The target was a cupin domain-containing protein from Alphaproteobacteria.

Target sequence: MAKVIRVSDKSDIQEAPGLDAVAELGIEYGVLAEMPARGLSFAKGRVPSGGTVPMHAGPGDYALFVTAGSGFLTLYNAEGAETDRLRYAPGDLILFPPNSQHGWINDAETDFEWFGVDIAAG

Starting nanobody, numbered sequentially along its chain: QVQLQESGGGLVQPGGSLRLSCAASGFTLSKYEMRWYRQAPGEEREFVAFILPVTGTTNYADSVKGRFTISRDNGKNTLYLQMNSLKPEDTAVYFCVAELPNFPGSWGQGTQVTVSS

The two are predicted to dock like this:
């Protein structure tokens, strides 16, 4: 049966629990749906205005669609040094191969928000 | 402050059972993908089991399927691993991990399980 999940509606958001885990990265995050048989997880995230997110990565592929806000994606080399800053904006699709070291700078006066799909490492 | 504390390890004979606990503080355990890993001396960490936050779907490594059961008690904010029919090969330090997609996991300090005749 088809389901409608409204990503932009805060009444449907499960905000990430545990202020300490979110505070360590500066991210609010909530899992919206799962398709376990296909290794898929669907989530939304937010970085408040003025926030920065340090270098991090996940073991799977991640597809991120920017739903609100503009700022910078920071990229890193294997030694952990920042190599690039790429501007993002609403409507952008950002693809992260496994173990892609990255971070965020939300230098705007509004929140950075996204919808994301995590594809489990196979 | 996010913390995971494992307990319940110990020495057990082959064929025995243990239940490991992982108490979470500083976050709501049921909103995370929770995992058990284990590491034997001189070996890499090995996946054991996970439980997903929304569906509650579980999955197990082939080496433990049918013998181990992952579960959680949301009222106690605690993850469990019931280990039955233990074998010497199950000897390892067992870790619980809280994960979200595309983020580093938060790891406990581990609890030793030793299966010895």

Every structure and outcome here was computed, and none was measured.

Trial 1 paired Pro53Val in the binder's CDR2 with Pro101Phe in CDR3. Pro53 had rested against target Val31 and Glu34, and Pro101 against target Tyr29 and Asp118. The pair scored below the start and was dropped. No reliable pose emerged, perhaps because one or both rigid prolines had held their loops in shape.

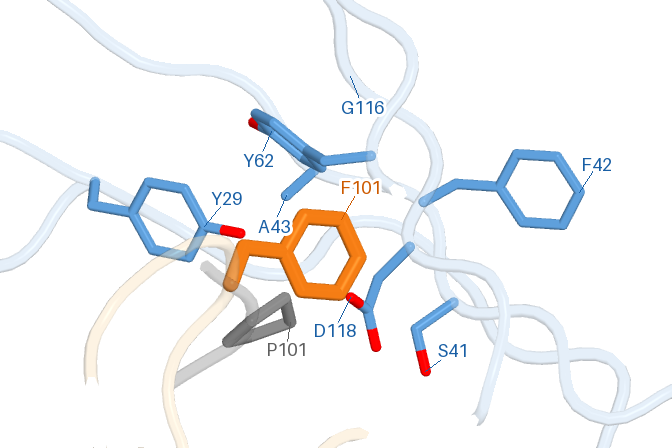
Pro101Phe near target Tyr29, Tyr62 and Asp118, with the old side chain gray, the new one orange and target residues blue. In every panel, a dashed line is a polar contact in that particular model; the text goes by what most predictions agree on, which may be fewer bonds.

Trial 2 made Thr28Val in CDR1, where the threonine had no consistent target contact. It scored above the start and became the best design so far. The valine only grazed target Gln14, while binder Tyr32 lost contact with target Pro17, so the contacts did not explain the gain.

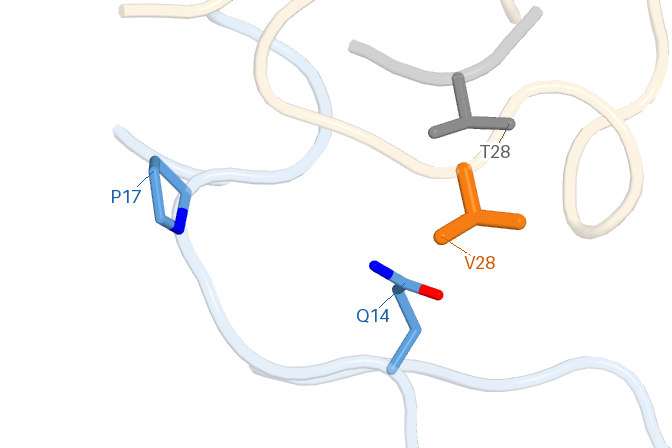
Thr28Val near target Gln14 and Pro17.

Trial 3 combined Ala98Pro and Pro104Thr, at CDR3 positions touching target Leu19 and Ala21 respectively. This scored far below the Thr28Val design and could not be placed with confidence. Adding one proline and removing another may have reshaped the loop.

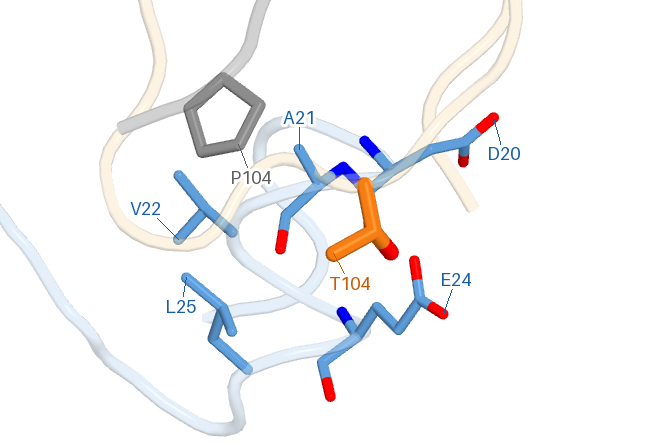
Pro104Thr overlaid on the earlier pose, near target Asp20, Ala21 and Val22.

In trial 4, Ser106Gly removed a CDR3 side chain that lay against target Leu19. The variant scored below the best design so far. Glycine kept no lasting contact and probably made the loop more flexible.

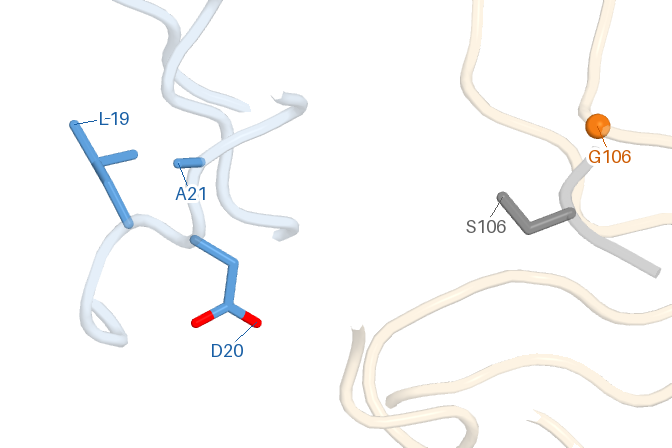
Ser106Gly near target Leu19, Asp20 and Ala21.

Trial 5 tested Lys31Arg in CDR1, where the lysine leaned on target Gln14. It scored below the best design so far. Arginine kept the positive charge and hydrogen-bonded to the Gln14 backbone, leaving no obvious reason for the drop.

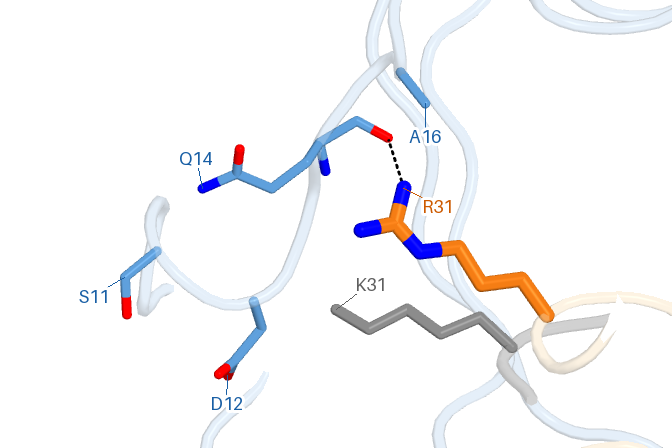
Lys31Arg near target Asp12 and Gln14.

Trial 6 brought Phe27Arg in CDR1 together with Leu100Lys in CDR3. Phe27 had touched target Gly18, and Leu100 target Leu19 and Tyr29. The result scored far below the best design so far, with no dependable pose. Putting charges in place of hydrophobic residues likely spoiled packing at one or both sites.

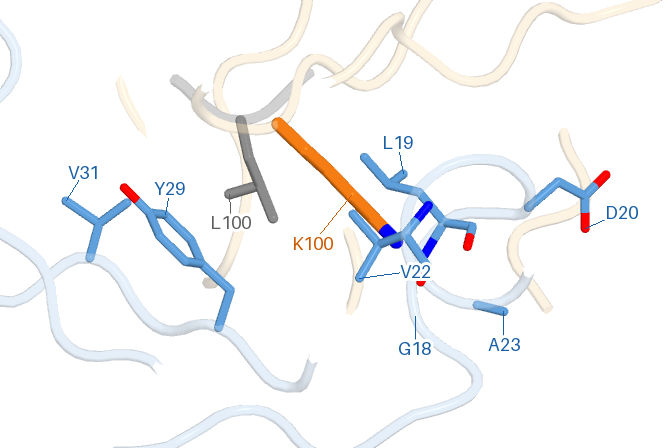
Leu100Lys overlaid on the earlier pose, near target Leu19, Val22 and Tyr29.

Trial 7 made Thr57Leu and Asn102Thr. Thr57 in CDR2 had sat against target Pro36, while Asn102 in CDR3 touched target Tyr62 and hydrogen-bonded to the backbone of target Gly58. Together they scored far below the best design so far, and the pose became uncertain. Losing the asparagine's amide was a plausible cause, though neither mutation was tested alone.

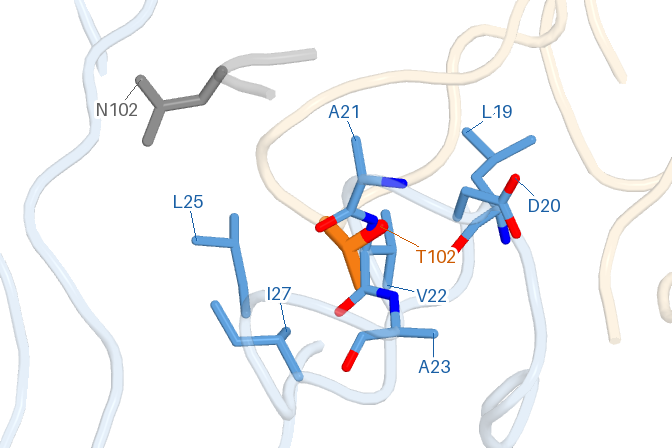
Asn102Thr overlaid on the earlier pose, near target Val22, Leu25 and Ile27.

Trial 8 introduced Pro104Trp, replacing the CDR3 proline that touched target Ala21. It scored far below the best design so far and gave no trustworthy pose. The bulky indole may not have fitted the existing arrangement.

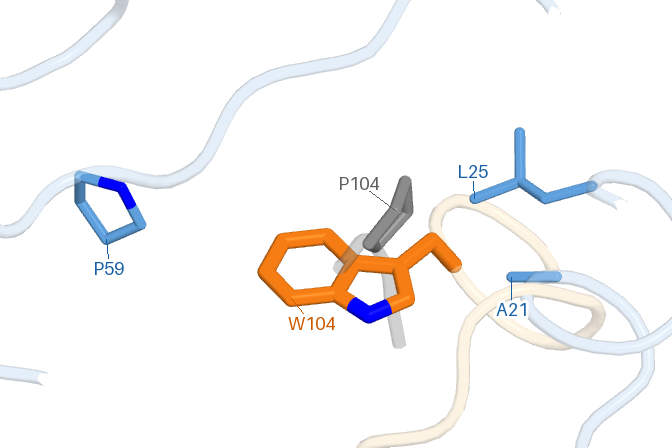
Pro104Trp overlaid on the earlier pose, near target Ala21, Leu25 and Pro59.

Trial 9 joined Pro104Trp to Tyr32Arg in CDR1, where the old residues touched target Ala21 and Leu19 respectively. This pair scored above the Thr28Val design, and both mutations were kept. The pose shifted, and Arg32 formed a salt bridge with target Glu24. Trp104 lay across target Gly58 and Pro59, hydrogen-bonded to target Asn99 and made a backbone-to-backbone hydrogen bond with target Ala57. Binder Lys31, Leu100 and Asn102 gained contacts with target Asp20, Val22 and Asp118 respectively, while binder Phe103 left target Ile27. Since tryptophan alone had fared badly, Arg32 probably favored a pose with room for the ring.

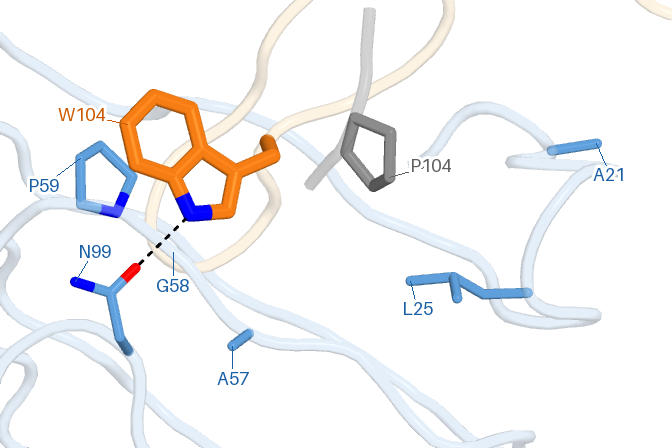
Pro104Trp near target Ala57, Gly58, Pro59 and Asn99.

Trial 10 applied Leu100Tyr and Asn102Arg to that design. Leu100 had nestled against target Val22 and Tyr29, while Asn102 touched target Tyr62 and had hydrogen bonds with target His102 and Asp118. The variant scored far below the best design so far. Both new residues kept the packing partners, but those hydrogen bonds vanished, the pose moved, and binder Pro101 lost its backbone hydrogen bond to target Tyr29. The larger side chains may have pushed CDR3 out of register.

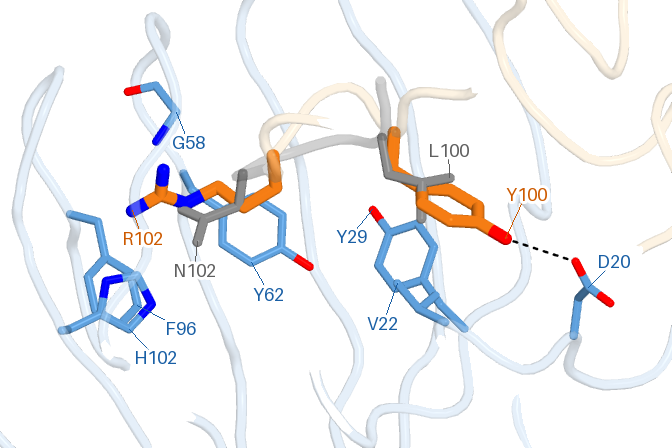
Leu100Tyr and Asn102Arg near target Val22, Tyr29, Tyr62 and His102.

Trial 11 tried Arg32Phe with Pro101Leu. Arg32 had paired with target Glu24, and Pro101 sat among target Tyr29, Val31 and Asp118. This scored far below the best design so far and yielded no convincing pose. Phenylalanine cannot form a salt bridge and leucine lacks proline's constraining ring, so either could have been responsible.

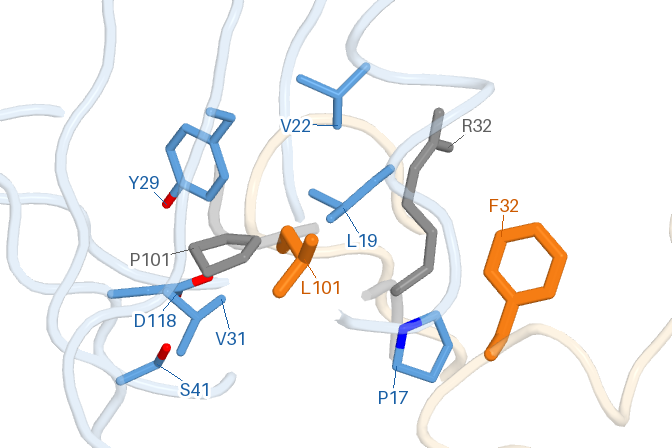
Arg32Phe and Pro101Leu near target Tyr29, Val31 and Asp118.

In trial 12, Leu52Asp changed a CDR2 residue lying against target Glu34 and Pro36. It scored far below the best design so far, and its placement was unreliable. Aspartate likely gave up hydrophobic packing while being repelled by that glutamate.

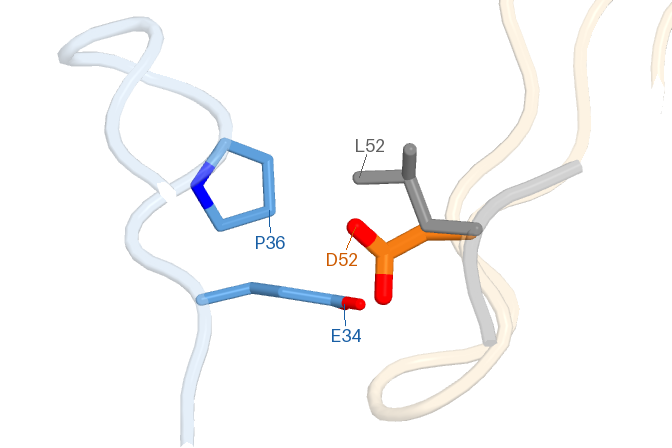
Leu52Asp overlaid on the earlier pose, near target Glu34 and Pro36.

Trial 13 made Pro101Gln alone, replacing the proline held among target Tyr29, Val31 and Asp118. The mutation scored below the best design so far. Glutamine hydrogen-bonded to target Tyr29 and Ser41 and reached target Tyr62, but binder Asn102 lost its bond to target Asp118, and binder Phe103 left target Val22. The new polar contacts apparently did not make up for disturbing the loop.

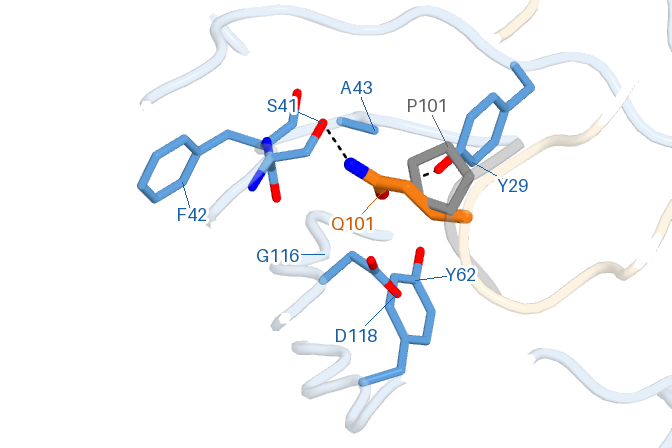
Pro101Gln near target Tyr29, Ser41, Tyr62 and Asp118.

Trial 14 combined Lys31Arg with Glu99Arg in CDR3. Lys31 now touched target Asp20, while Glu99 only brushed target Pro59. The combination scored above the best design so far and replaced it. Arg31 formed a salt bridge with target Asp20, hydrogen-bonded to the backbone of target Gly18 and touched target Pro17. Arg99 settled against target Pro59, and binder Asn102 gained a backbone hydrogen bond with target Gly58, although binder Phe103 left target Val22. The shifted pose may have offered Arg31 an acidic partner it had not engaged in trial 5, but neither mutation could be credited separately.

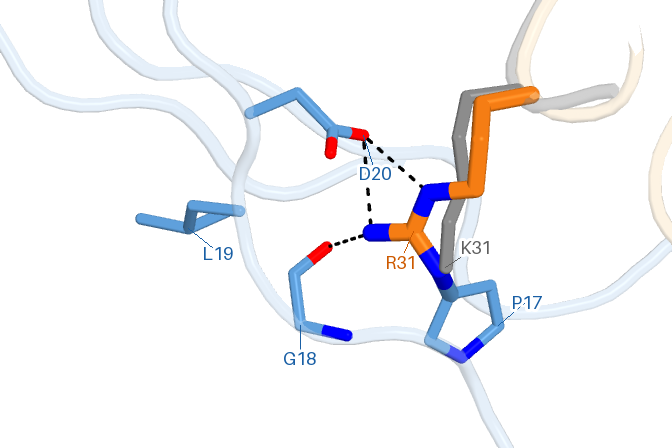
Lys31Arg near target Pro17, Gly18 and Asp20.

Trial 15 tested Trp104Phe, where the indole covered target Gly58 and Pro59 and hydrogen-bonded to target Asn99. It scored below the trial 14 design. Phenylalanine covered the same patch and kept the backbone bond to target Ala57, but lost the bond to Asn99, and binder Asn102 lost its bond to Gly58. This suggested that the indole's NH or its size mattered beyond simply being aromatic.

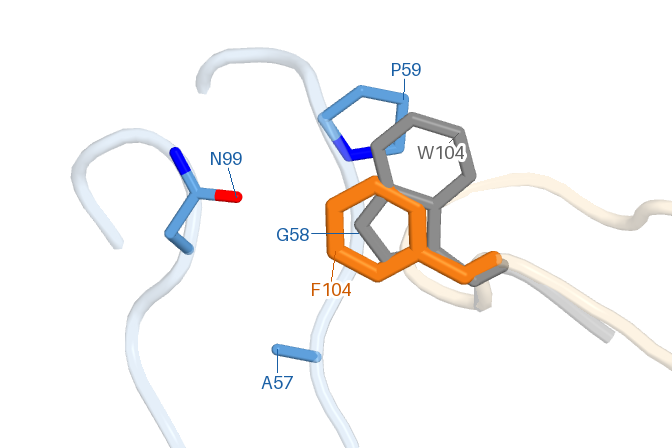
Trp104Phe near target Ala57, Gly58, Pro59 and Asn99.

Trial 16 paired Arg31Tyr with Pro101Arg. Arg31 had engaged target Pro17, Gly18 and Asp20, and Pro101 fitted against target Tyr29, Val31, Ala43 and Asp118. The pair scored far below the best design so far, without a credible pose. A lost salt bridge, crowding at the proline's site, or both could explain it.

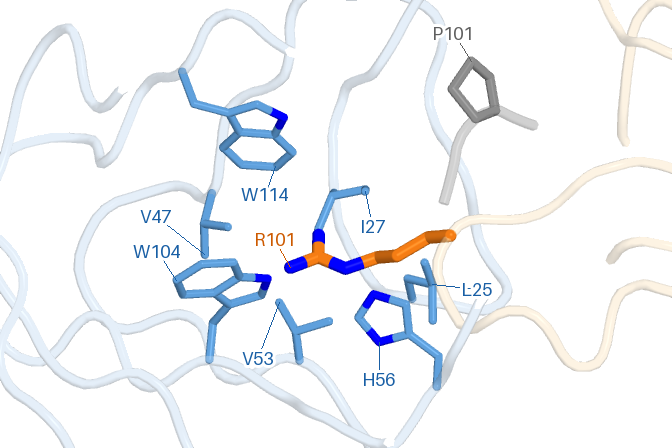
Pro101Arg overlaid on the earlier pose, near target Leu25, Ile27 and His56.

In trial 17, Val54Glu altered a CDR2 residue that touched target Val31 and Glu34, with a backbone hydrogen bond to the latter. It scored below the best design so far. Those contacts all survived, so repulsion between the glutamates was a likely cost.

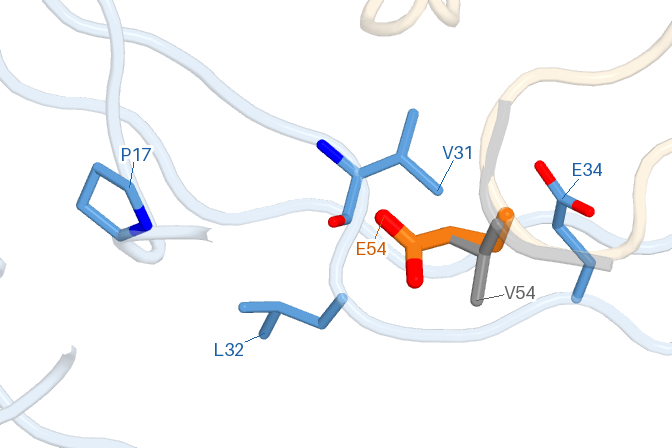
Val54Glu near target Val31, Leu32 and Glu34.

Trial 18 put Arg31Tyr with Leu100Asp, replacing the arginine paired with target Asp20 and the leucine against target Val22 and Tyr29. The design scored far below the best design so far and had no well-defined pose. Burying a carboxylate on that hydrophobic patch was probably costly, though losing the salt bridge may have contributed.

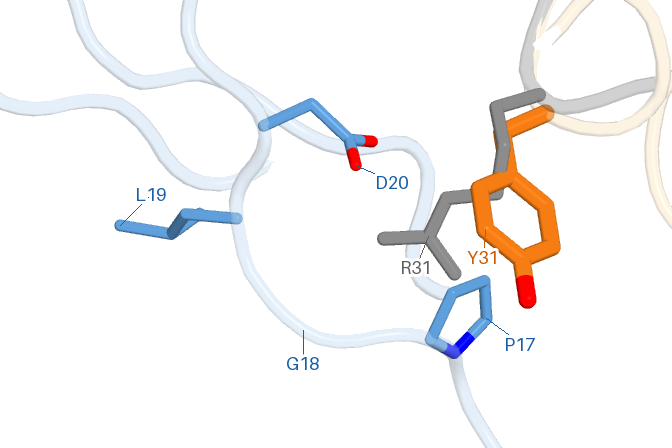
Arg31Tyr overlaid on the earlier pose, near target Pro17, Gly18 and Asp20.

Trial 19 made Arg99Leu, where the arginine rested on target Pro59. It scored about level with the best design so far and was not kept. Leucine held the same contact, while binder Pro101 and Phe103 picked up target Tyr62 and Val22 respectively. A positive charge therefore seemed unnecessary here.

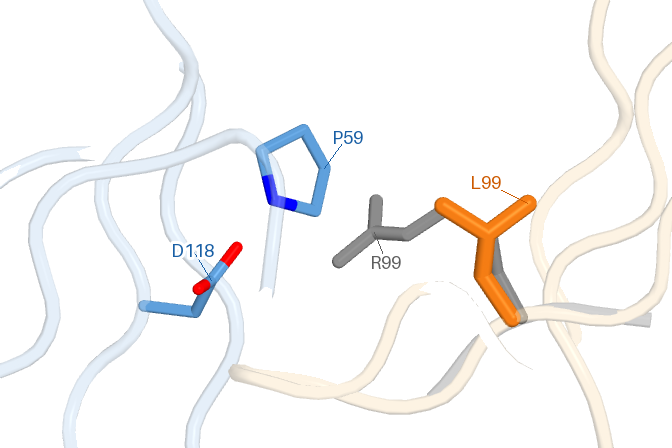
Arg99Leu near target Pro59 and Asp118.

The overall best came from trial 14 and carried Thr28Val, Lys31Arg, Tyr32Arg, Glu99Arg and Pro104Trp. It scored far above the start, with a confidently predicted interface.

Final sequence: QVQLQESGGGLVQPGGSLRLSCAASGFVLSRREMRWYRQAPGEEREFVAFILPVTGTTNYADSVKGRFTISRDNGKNTLYLQMNSLKPEDTAVYFCVARLPNFWGSWGQGTQVTVSS

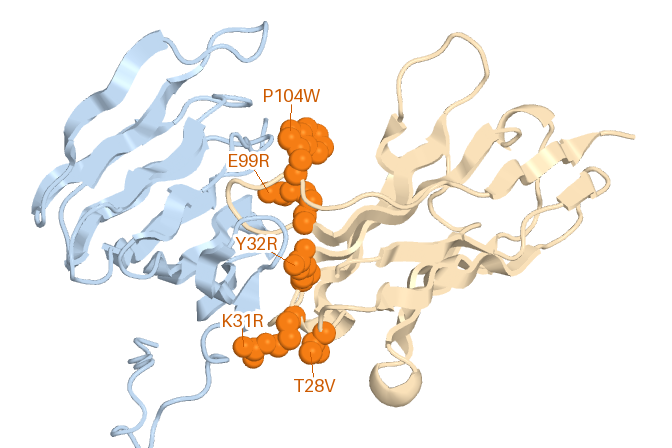
The final complex, with the target pale blue, the binder pale orange and side chains that differ from the start as orange spheres.

Against this target, the predictions favored a binder whose CDR3 combined hydrophobic packing with well-placed hydrogen bonds. That meant leucine at 100 against target Val22 and Tyr29, compact proline at 101 beside target Tyr29 and Val31, and asparagine at 102 bonding to target Gly58, His102 and Asp118. Binder Phe103, never varied, covered target Leu25 and His56. Tryptophan at 104 suited target Gly58, Pro59 and Asn99, but helped only alongside binder Arg32. Position 99 accepted arginine or leucine.

In CDR1, the favored design had arginines at 31 and 32 facing target Asp20 and Glu24, while CDR2 kept hydrophobic Leu52 and Val54 beside target Glu34. The predictions disfavored acidic residues at those two CDR2 positions, and every variant that replaced binder Leu100, Pro101 or Asn102, even when the replacement made new hydrogen bonds.